The starting design is a 72-residue minibinder that rests three helices against a largely helical, hydrophobic patch on its target, a heme-binding protein from Hyphomicrobiales.

Target sequence: MSELTLDKAQKILTDTLADARTKGFKPMAVAVLDARGALVSFAAEDGSSAARWKVALGKAQGTIALGIGSRKIGTMAVERPHFIGALNHLVAEGIVPVAGGVLIKDAQGKIIGAVGVSGDTSDNDELMAVEAIKAAGFTADGG

Starting design: SREVIRNLFRAFLRATGDPALEDGDVPEQFVDEVEALQDRSPGESLEAVLEKLRPVRDRFIRAARAAARRRQ

The predicted pose of the binder on its target:
Amino acid sequence: MSELTLDKAQKILTDTLADARTKGFKPMAVAVLDARGALVSFAAEDGSSAARWKVALGKAQGTIALGIGSRKIGTMAVERPHFIGALNHLVAEGIVPVAGGVLIKDAQGKIIGAVGVSGDTSDNDELMAVEAIKAAGFTADGG
Amino acid sequence: SREVIRNLFRAFLRATGDPALEDGDVPEQFVDEVEALQDRSPGESLEAVLEKLRPVRDRFIRAARAAARRRQ
């Protein structure tokens, strides 16, 4: 199995925040998890609300737990709200079923981690994660 | 989406905090049971889904623990 190194996780984190600043998005929180769901790197920009870090982390954690991007988890929540609600109670970290949780995949399509972003719109959160993952040389899958 | 359900079980194994379980196999019977429950869920309340899903999780996690002990 490929591994997500600290150096690559930090590059993803830094690029996400730098790109968000270039685009003028609201202050962001970014979490990068490895394939086990362990937190590798995290940052929250000045001015992000206290809830932002939890949402960013929850997007990444649910993405790893289900092995799908949180945009798709959101589609599942519309289609099967009680099933997703039950999973949210049973997965210790919880599930945040909106865009902004993005799988990091290697060249073989294997999941090596996930990025969670919260701060602007869910679409913009997802875009920042996707672009940073690609810039690090990985495949991004937001669902 | 059987791979999603396999990943769910891996998440349940990780949630135990037991290193002996981290690399445990995913029983296909677990996948079959959760898939069947997922297909029924649009017509059931949250409480009804939880009442069915929690015992499935608990039963298969218990089996995984027993299997890990036999390997020790």

The binder's first helix covers the target's Ala65 to Ile68 and reaches its Arg36, Leu87 and Leu90. The second meets target Arg80 and Phe83, and the third follows the target helix from His82 to Leu90. All structures and outcomes here are computed predictions, untested by experiment. Each variant swaps binder residues in the reference, the best design so far.

## Position 12

Phe12, in the binder's first helix, rests against target Leu90. Would you expect tyrosine in place of Phe12 to destabilise the complex?

Yes, it is predicted to be greatly destabilised, and the starting design remains the reference. No reliable bound arrangement emerges. Tyrosine adds only a hydroxyl, but that polar group may be costly to bury among hydrophobic side chains.

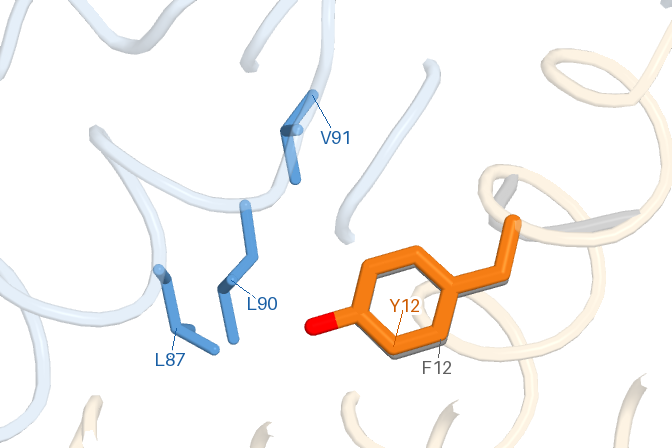
Tyrosine (orange) in place of Phe12 (gray), overlaid on the reference pose, with target Leu87, Leu90 and Val91 (blue). Each close-up shows one of several predicted models, with close polar atoms joined by dashes; the text goes by what most predictions agree on, which may be fewer bonds.

## Position 49

In the binder's third helix, Val49 touches target Phe83 and Ala86. What is the net effect on binding of leucine in place of Val49?

A large predicted loss. The variant has no dependable placement on the target. Both residues are hydrophobic, so leucine's extra size or different shape is the likelier problem.

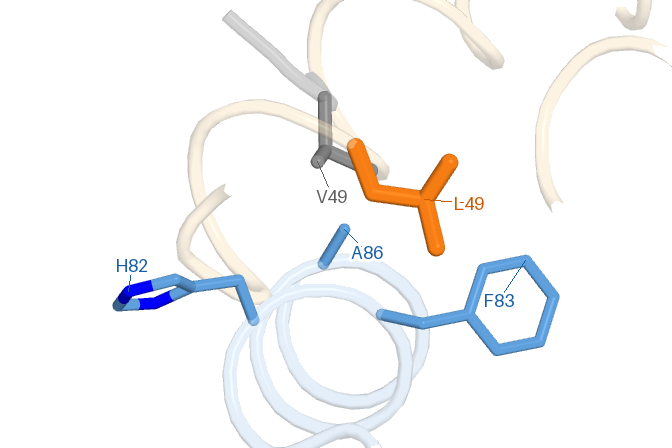
Leucine in place of Val49, overlaid on the reference pose beside target His82, Phe83 and Ala86.

## Position 46

Binder Leu46, a turn earlier, lies against target His82, Gly85 and Ala86. Is complex formation favoured or disfavoured by alanine in place of Leu46?

Favoured, in the prediction, and this variant becomes the reference. Alanine keeps the contacts with His82 and Gly85. Binder Asp39 gains a salt bridge to target Arg80, while binder Ser41 and Val49 leave target Phe83. The smaller side chain may let the helices settle differently.

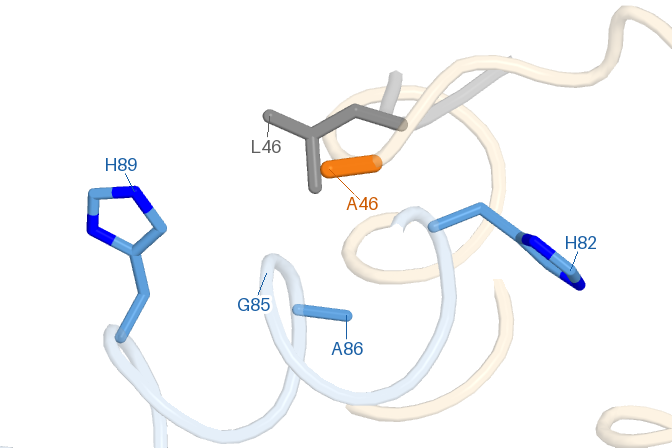
Alanine in place of Leu46, with target His82, Gly85, Ala86 and His89.

## Position 7

Asn7, in the reference's first helix, touches target Leu66 and Gly67 and hydrogen-bonds to the Leu66 backbone. Is a variant with isoleucine in place of Asn7 worse at binding?

Yes, it is predicted to be far worse, with no trustworthy pose. Isoleucine's side chain cannot form that bond, which may leave a target backbone group covered but unpartnered.

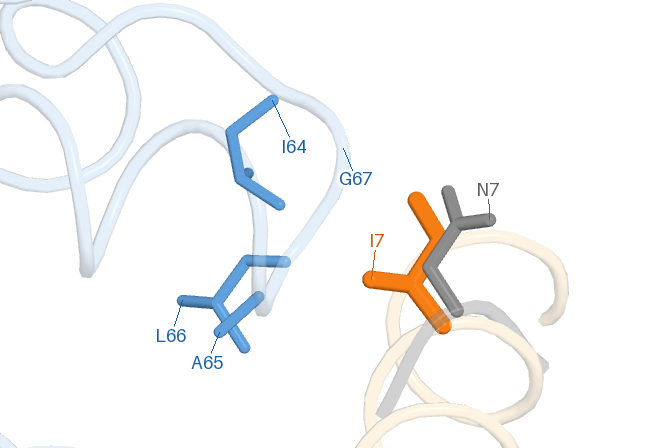
Isoleucine in place of Asn7, overlaid on the reference pose beside target Ile64 to Gly67.

## Positions 38 and 49

Binder Gln38, in the second helix, touches target Arg80 and Phe83 and makes a backbone hydrogen bond to that arginine. Binder Val49 now touches target His82 and Ala86. Suppose the binder has aspartate in place of Gln38 and glutamine in place of Val49. What happens to binding?

It is expected to weaken sharply, and no convincing complex emerges. Both swaps may bring polar groups too near a hydrophobic surface, though their effects cannot be separated.

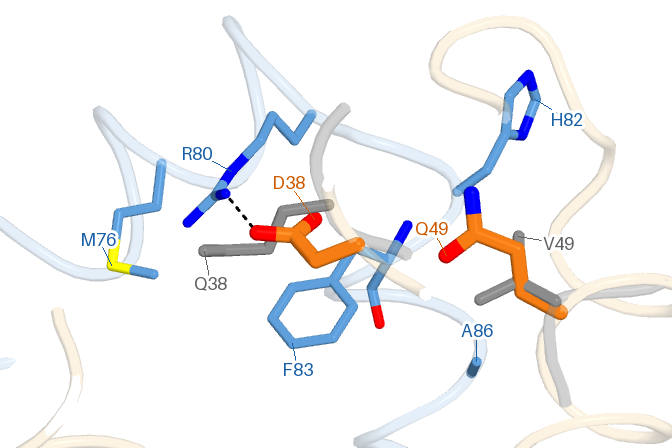
Aspartate in place of Gln38 and glutamine in place of Val49, near target Arg80, His82, Phe83 and Ala86.

## Position 38

Binder Gln38 still lies along target Arg80 and Phe83. Would you expect valine in its place to destabilise the complex?

Yes, the modelled complex is less stable. Valine keeps both contacts and the backbone bond, but binder Asp39 loses its salt bridge and binder Val49 leaves target His82. A short side chain that branches next to the backbone may fit awkwardly here.

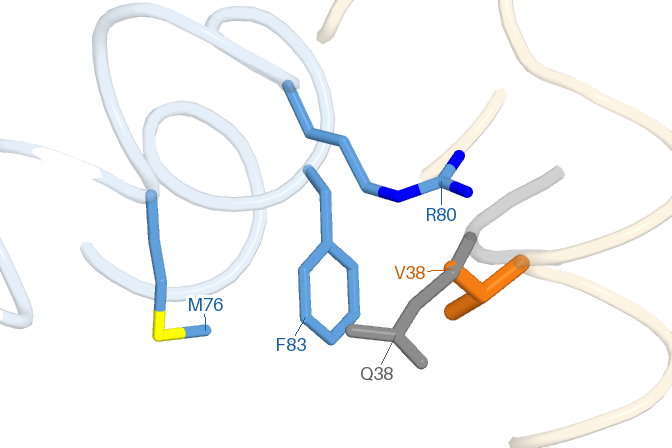
Valine in place of Gln38, with target Met76, Arg80 and Phe83.

## Position 40

Arg40, in the binder's second helix, only grazes target His82. What is the net effect of lysine in place of Arg40?

A net loss in predicted binding. Lysine keeps the charge but finds no lasting target contact. Target His82 gains a backbone hydrogen bond with binder Glu44 and loses touch with binder Val49. These shifts do not clearly explain the result.

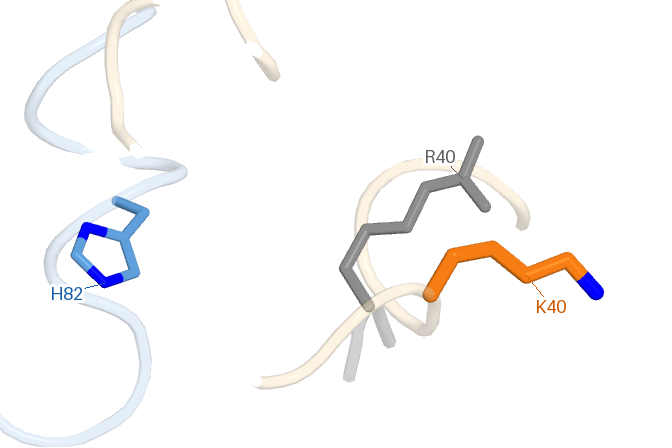
Lysine in place of Arg40, with target His82.

## Positions 37 and 38

In the same binder helix, Leu37 has no persistent target contact, while Gln38 meets target Arg80 and Phe83. Is complex formation favoured or disfavoured by serine in place of Leu37 and methionine in place of Gln38?

Disfavoured, by prediction. Serine stays clear of the target, and methionine keeps both contacts without the backbone bond. Binder Asp39 loses its salt bridge, although binder Ala46 gains a backbone bond to target His82 and binder Val49 regains target Phe83. Losing leucine might weaken the binder's own fold.

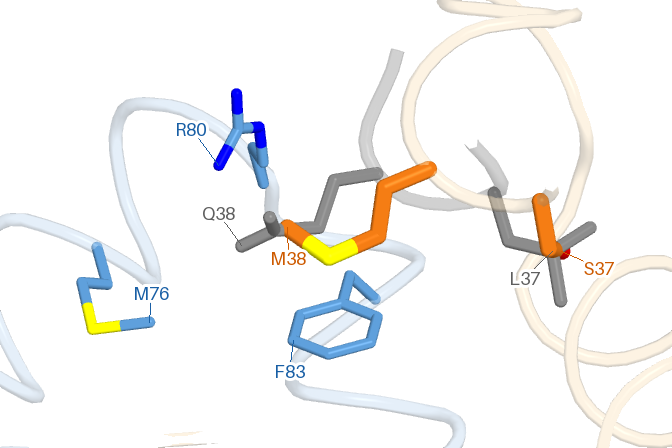
Serine in place of Leu37 and methionine in place of Gln38, with target Met76, Arg80 and Phe83.

## Position 38 alone

Now take only methionine in place of Gln38, against target Arg80 and Phe83. Is this variant worse at binding than the reference?

No, their predicted binding is comparable, and the reference stays. Methionine keeps both contacts and the backbone bond, suggesting that a long, flexible chain matters more than glutamine's amide. The comparison points to serine at binder position 37 as the previous variant's liability.

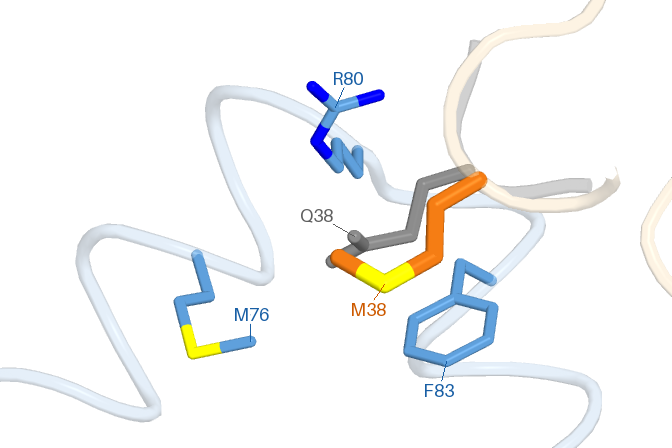
Methionine in place of Gln38, with target Met76, Arg80 and Phe83.

## Position 8

Leu8, in the binder's first helix, nestles against target Leu66 and Leu87. Suppose tryptophan is introduced in place of Leu8. What happens to binding?

It is predicted to weaken drastically. No well-defined pose remains, probably because the double ring is too bulky for the space leucine fills.

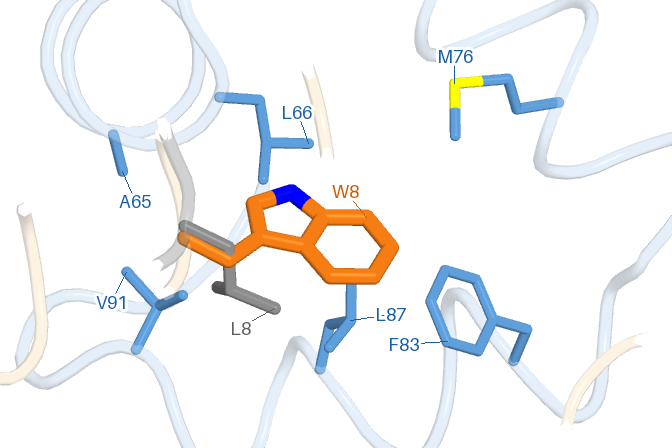
Tryptophan in place of Leu8, overlaid on the reference pose near target Leu66, Phe83 and Leu87.

## Position 4

Binder Val4, a turn earlier, touches target Leu66 and Ile68. Would you expect tryptophan in place of Val4 to destabilise the complex?

No, it is predicted to be stabilised, and Trp4 joins Ala46 in the reference. The ring keeps both contacts and reaches target Met76, Phe83 and Leu87, though binder Val34 leaves Phe83. Tryptophan apparently has room here to cover hydrophobic surface beyond valine's reach.

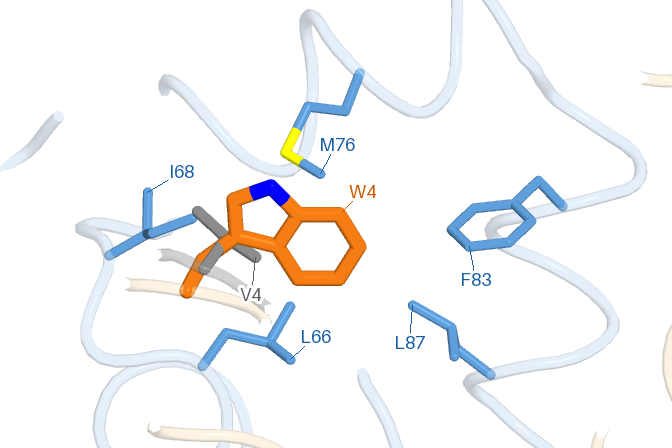
Tryptophan in place of Val4, with target Leu66, Ile68, Met76, Phe83 and Leu87.

## Positions 11 and 12

Further along that helix, binder Ala11 touches target Ala65, and binder Phe12 touches target Leu90. What is the net effect of phenylalanine in place of Ala11 and valine in place of Phe12?

A net loss in computed binding. Phe11 adds target Gln61 and Val91 to its contacts, but Val12 makes none that last, and binder Asn7 and Arg14 lose their hydrogen bonds to the target backbone. Relocating the ring may nudge the helix out of position, though either swap could be responsible.

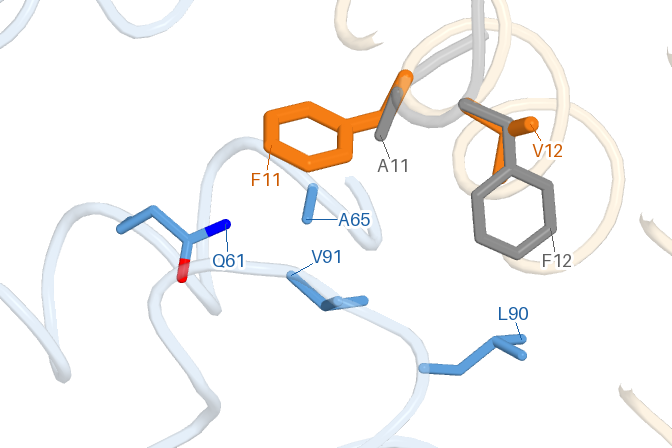
Phenylalanine in place of Ala11 and valine in place of Phe12, with target Gln61, Ala65, Leu90 and Val91.

## Positions 39 and 44

Binder Asp39 now only brushes target Arg80, and Glu44, in the binder loop that follows, makes a backbone hydrogen bond to target His82. Is complex formation favoured or disfavoured by glutamate in place of Asp39 and tyrosine in place of Glu44?

It is predicted to be favoured, and both swaps enter the reference. Their own contacts are unchanged. Binder Phe12 gains target Val91, and binder Val34 and Ser41 regain target Phe83, while binder Trp4 and Ala46 lose target Leu87 and Gly85 respectively. The benefit seems indirect, and neither swap can take sole credit.

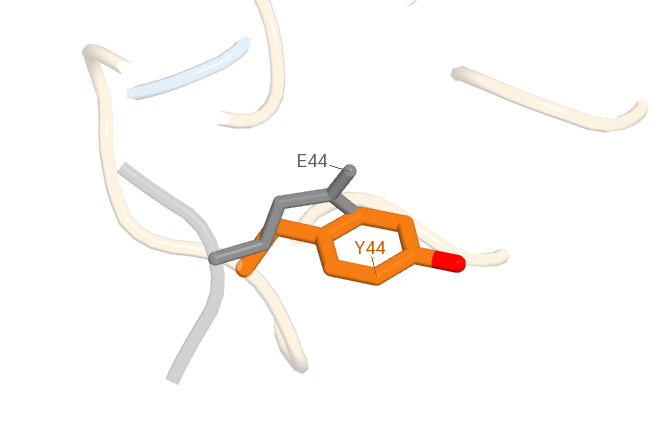
Tyrosine in place of Glu44, with no target residue near enough to show.

## Position 53

Leu53, in the binder's third helix, presses against target Leu87 and Leu90. Is a variant with threonine in place of Leu53 worse at binding?

Yes, much worse in the prediction, which offers no reliable placement. Shorter and more polar, threonine probably leaves a gap in this cluster of leucines.

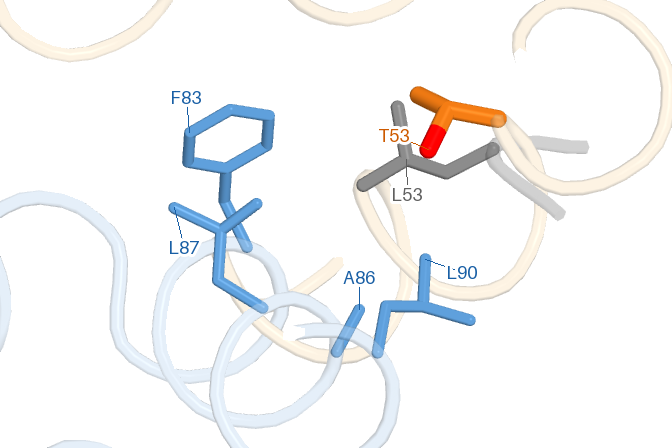
Threonine in place of Leu53, overlaid on the reference pose beside target Phe83, Ala86, Leu87 and Leu90.

## Positions 34 and 50

Binder Val34, in the second helix, touches target Phe83, and binder Leu50, in the third, touches target Ala86, His89 and Leu90. Suppose there is isoleucine in place of Val34 and alanine in place of Leu50. What happens to binding?

It is expected to weaken. Isoleucine keeps its contact, but alanine falls short of target Leu90, and binder Phe12, Val49 and Leu53 also shed contacts. Thinner hydrophobic packing is a plausible cause, although neither swap is tested alone.

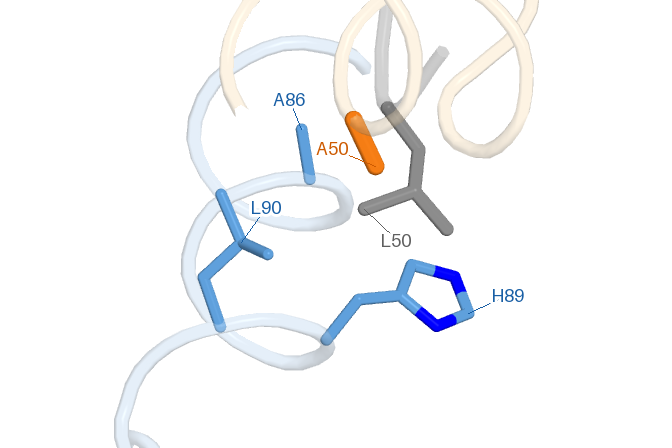
Alanine in place of Leu50, with target Ala86, His89 and Leu90.

## Positions 12 and 50

Binder Phe12 now touches target Leu90 and Val91, while binder Leu50 spans target Ala86, His89 and Leu90. Would you expect tyrosine in place of Phe12 and aspartate in place of Leu50 to destabilise the complex?

Yes, severe destabilisation is predicted, with no credible pose. Burying a charge is probably costly, but tyrosine alone causes a large predicted loss in the starting design, so aspartate's share is unknown.

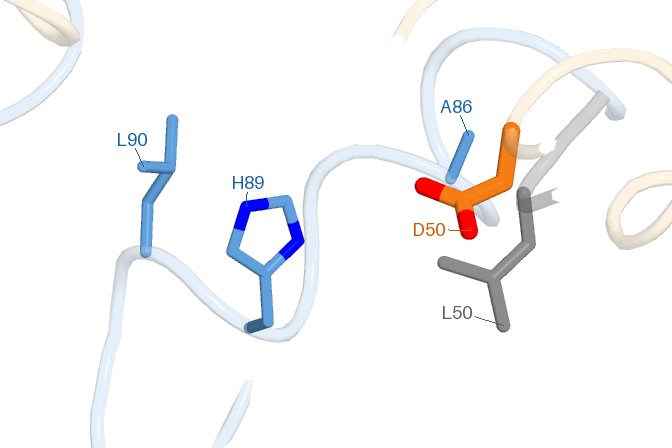
Aspartate in place of Leu50, with target Ala86, His89 and Leu90.

## Positions 14 and 41

Arg14, in the binder's first helix, lies against target Arg36 and hydrogen-bonds to its backbone. Binder Ser41, in the second, touches target Phe83. What is the net effect of valine in place of Arg14 and asparagine in place of Ser41?

A large loss in modelled binding. The binder sits differently, with valine against target Val98 and asparagine lacking a steady partner on the target. Arginine's bond may help set the orientation, though either swap could contribute.

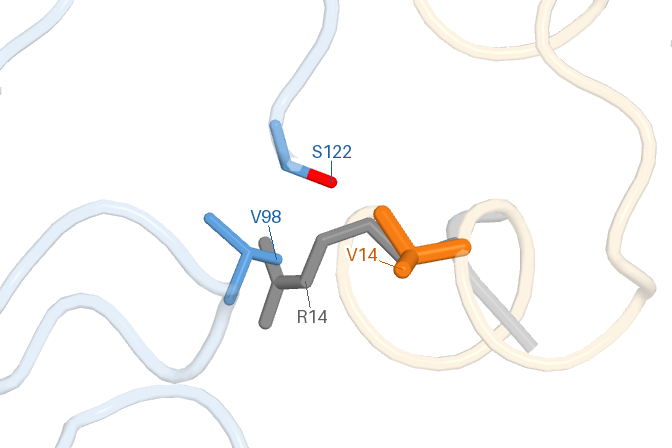
Valine in place of Arg14, with the reference binder overlaid on the new pose near target Val98 and Ser122.

## Position 38 revisited

Binder Gln38 retains its contacts with target Arg80 and Phe83. Is complex formation favoured or disfavoured by isoleucine in place of Gln38?

The prediction disfavours it. Isoleucine keeps those contacts and the backbone bond, but binder Val34 leaves target Phe83, binder Leu50 leaves target Ala86, and binder Leu53 trades target Leu87 for Phe83. As with valine, branching next to the backbone may disturb the surrounding fit.

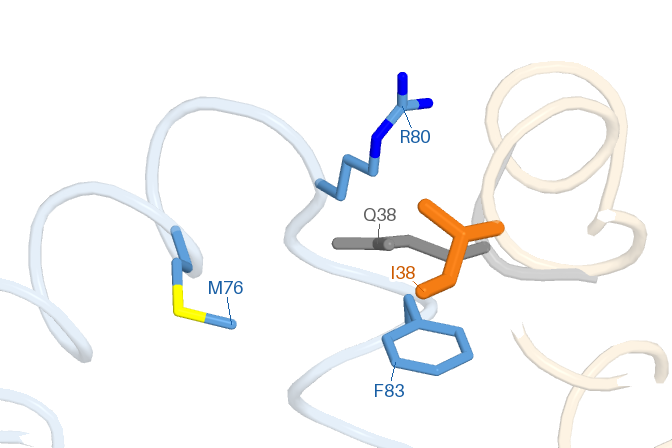
Isoleucine in place of Gln38, with target Met76, Arg80 and Phe83.

## What this target wants

The best design has tryptophan in place of Val4, glutamate in place of Asp39, tyrosine in place of Glu44 and alanine in place of Leu46. Its predicted binding is far better than the starting design's, and its interface is modelled with confidence.

Final design: SREWIRNLFRAFLRATGDPALEDGDVPEQFVDEVEALQERSPGYSAEAVLEKLRPVRDRFIRAARAAARRRQ

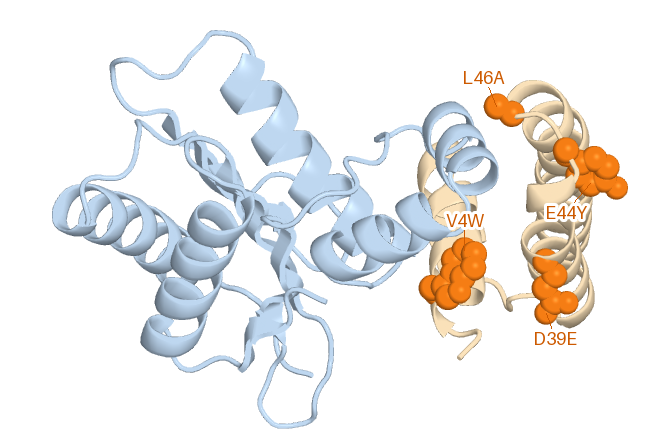
The final complex, with the target pale blue, the binder pale orange and the side chains changed from the start as orange spheres.

The predictions favour well-fitted hydrophobic cover for the target's Leu66, Ile68, Met76, Phe83, Leu87 and Leu90. On the binder, that means a large aromatic at position 4, phenylalanine at 12, leucines at 8, 50 and 53, valine at 49 and a small residue at 46. They also favour keeping binder Asn7 and Arg14, which hydrogen-bond to the target backbone, and a long, flexible glutamine or methionine at 38. Binder Glu39 and Tyr44 are favoured as a pair, and Leu37 and Arg40 appear worth keeping despite little direct contact.

The same predictions argue against extra bulk at binder positions 8 and 49, branching next to the backbone at 38, and polar groups within the hydrophobic face, most clearly at 12 and 53.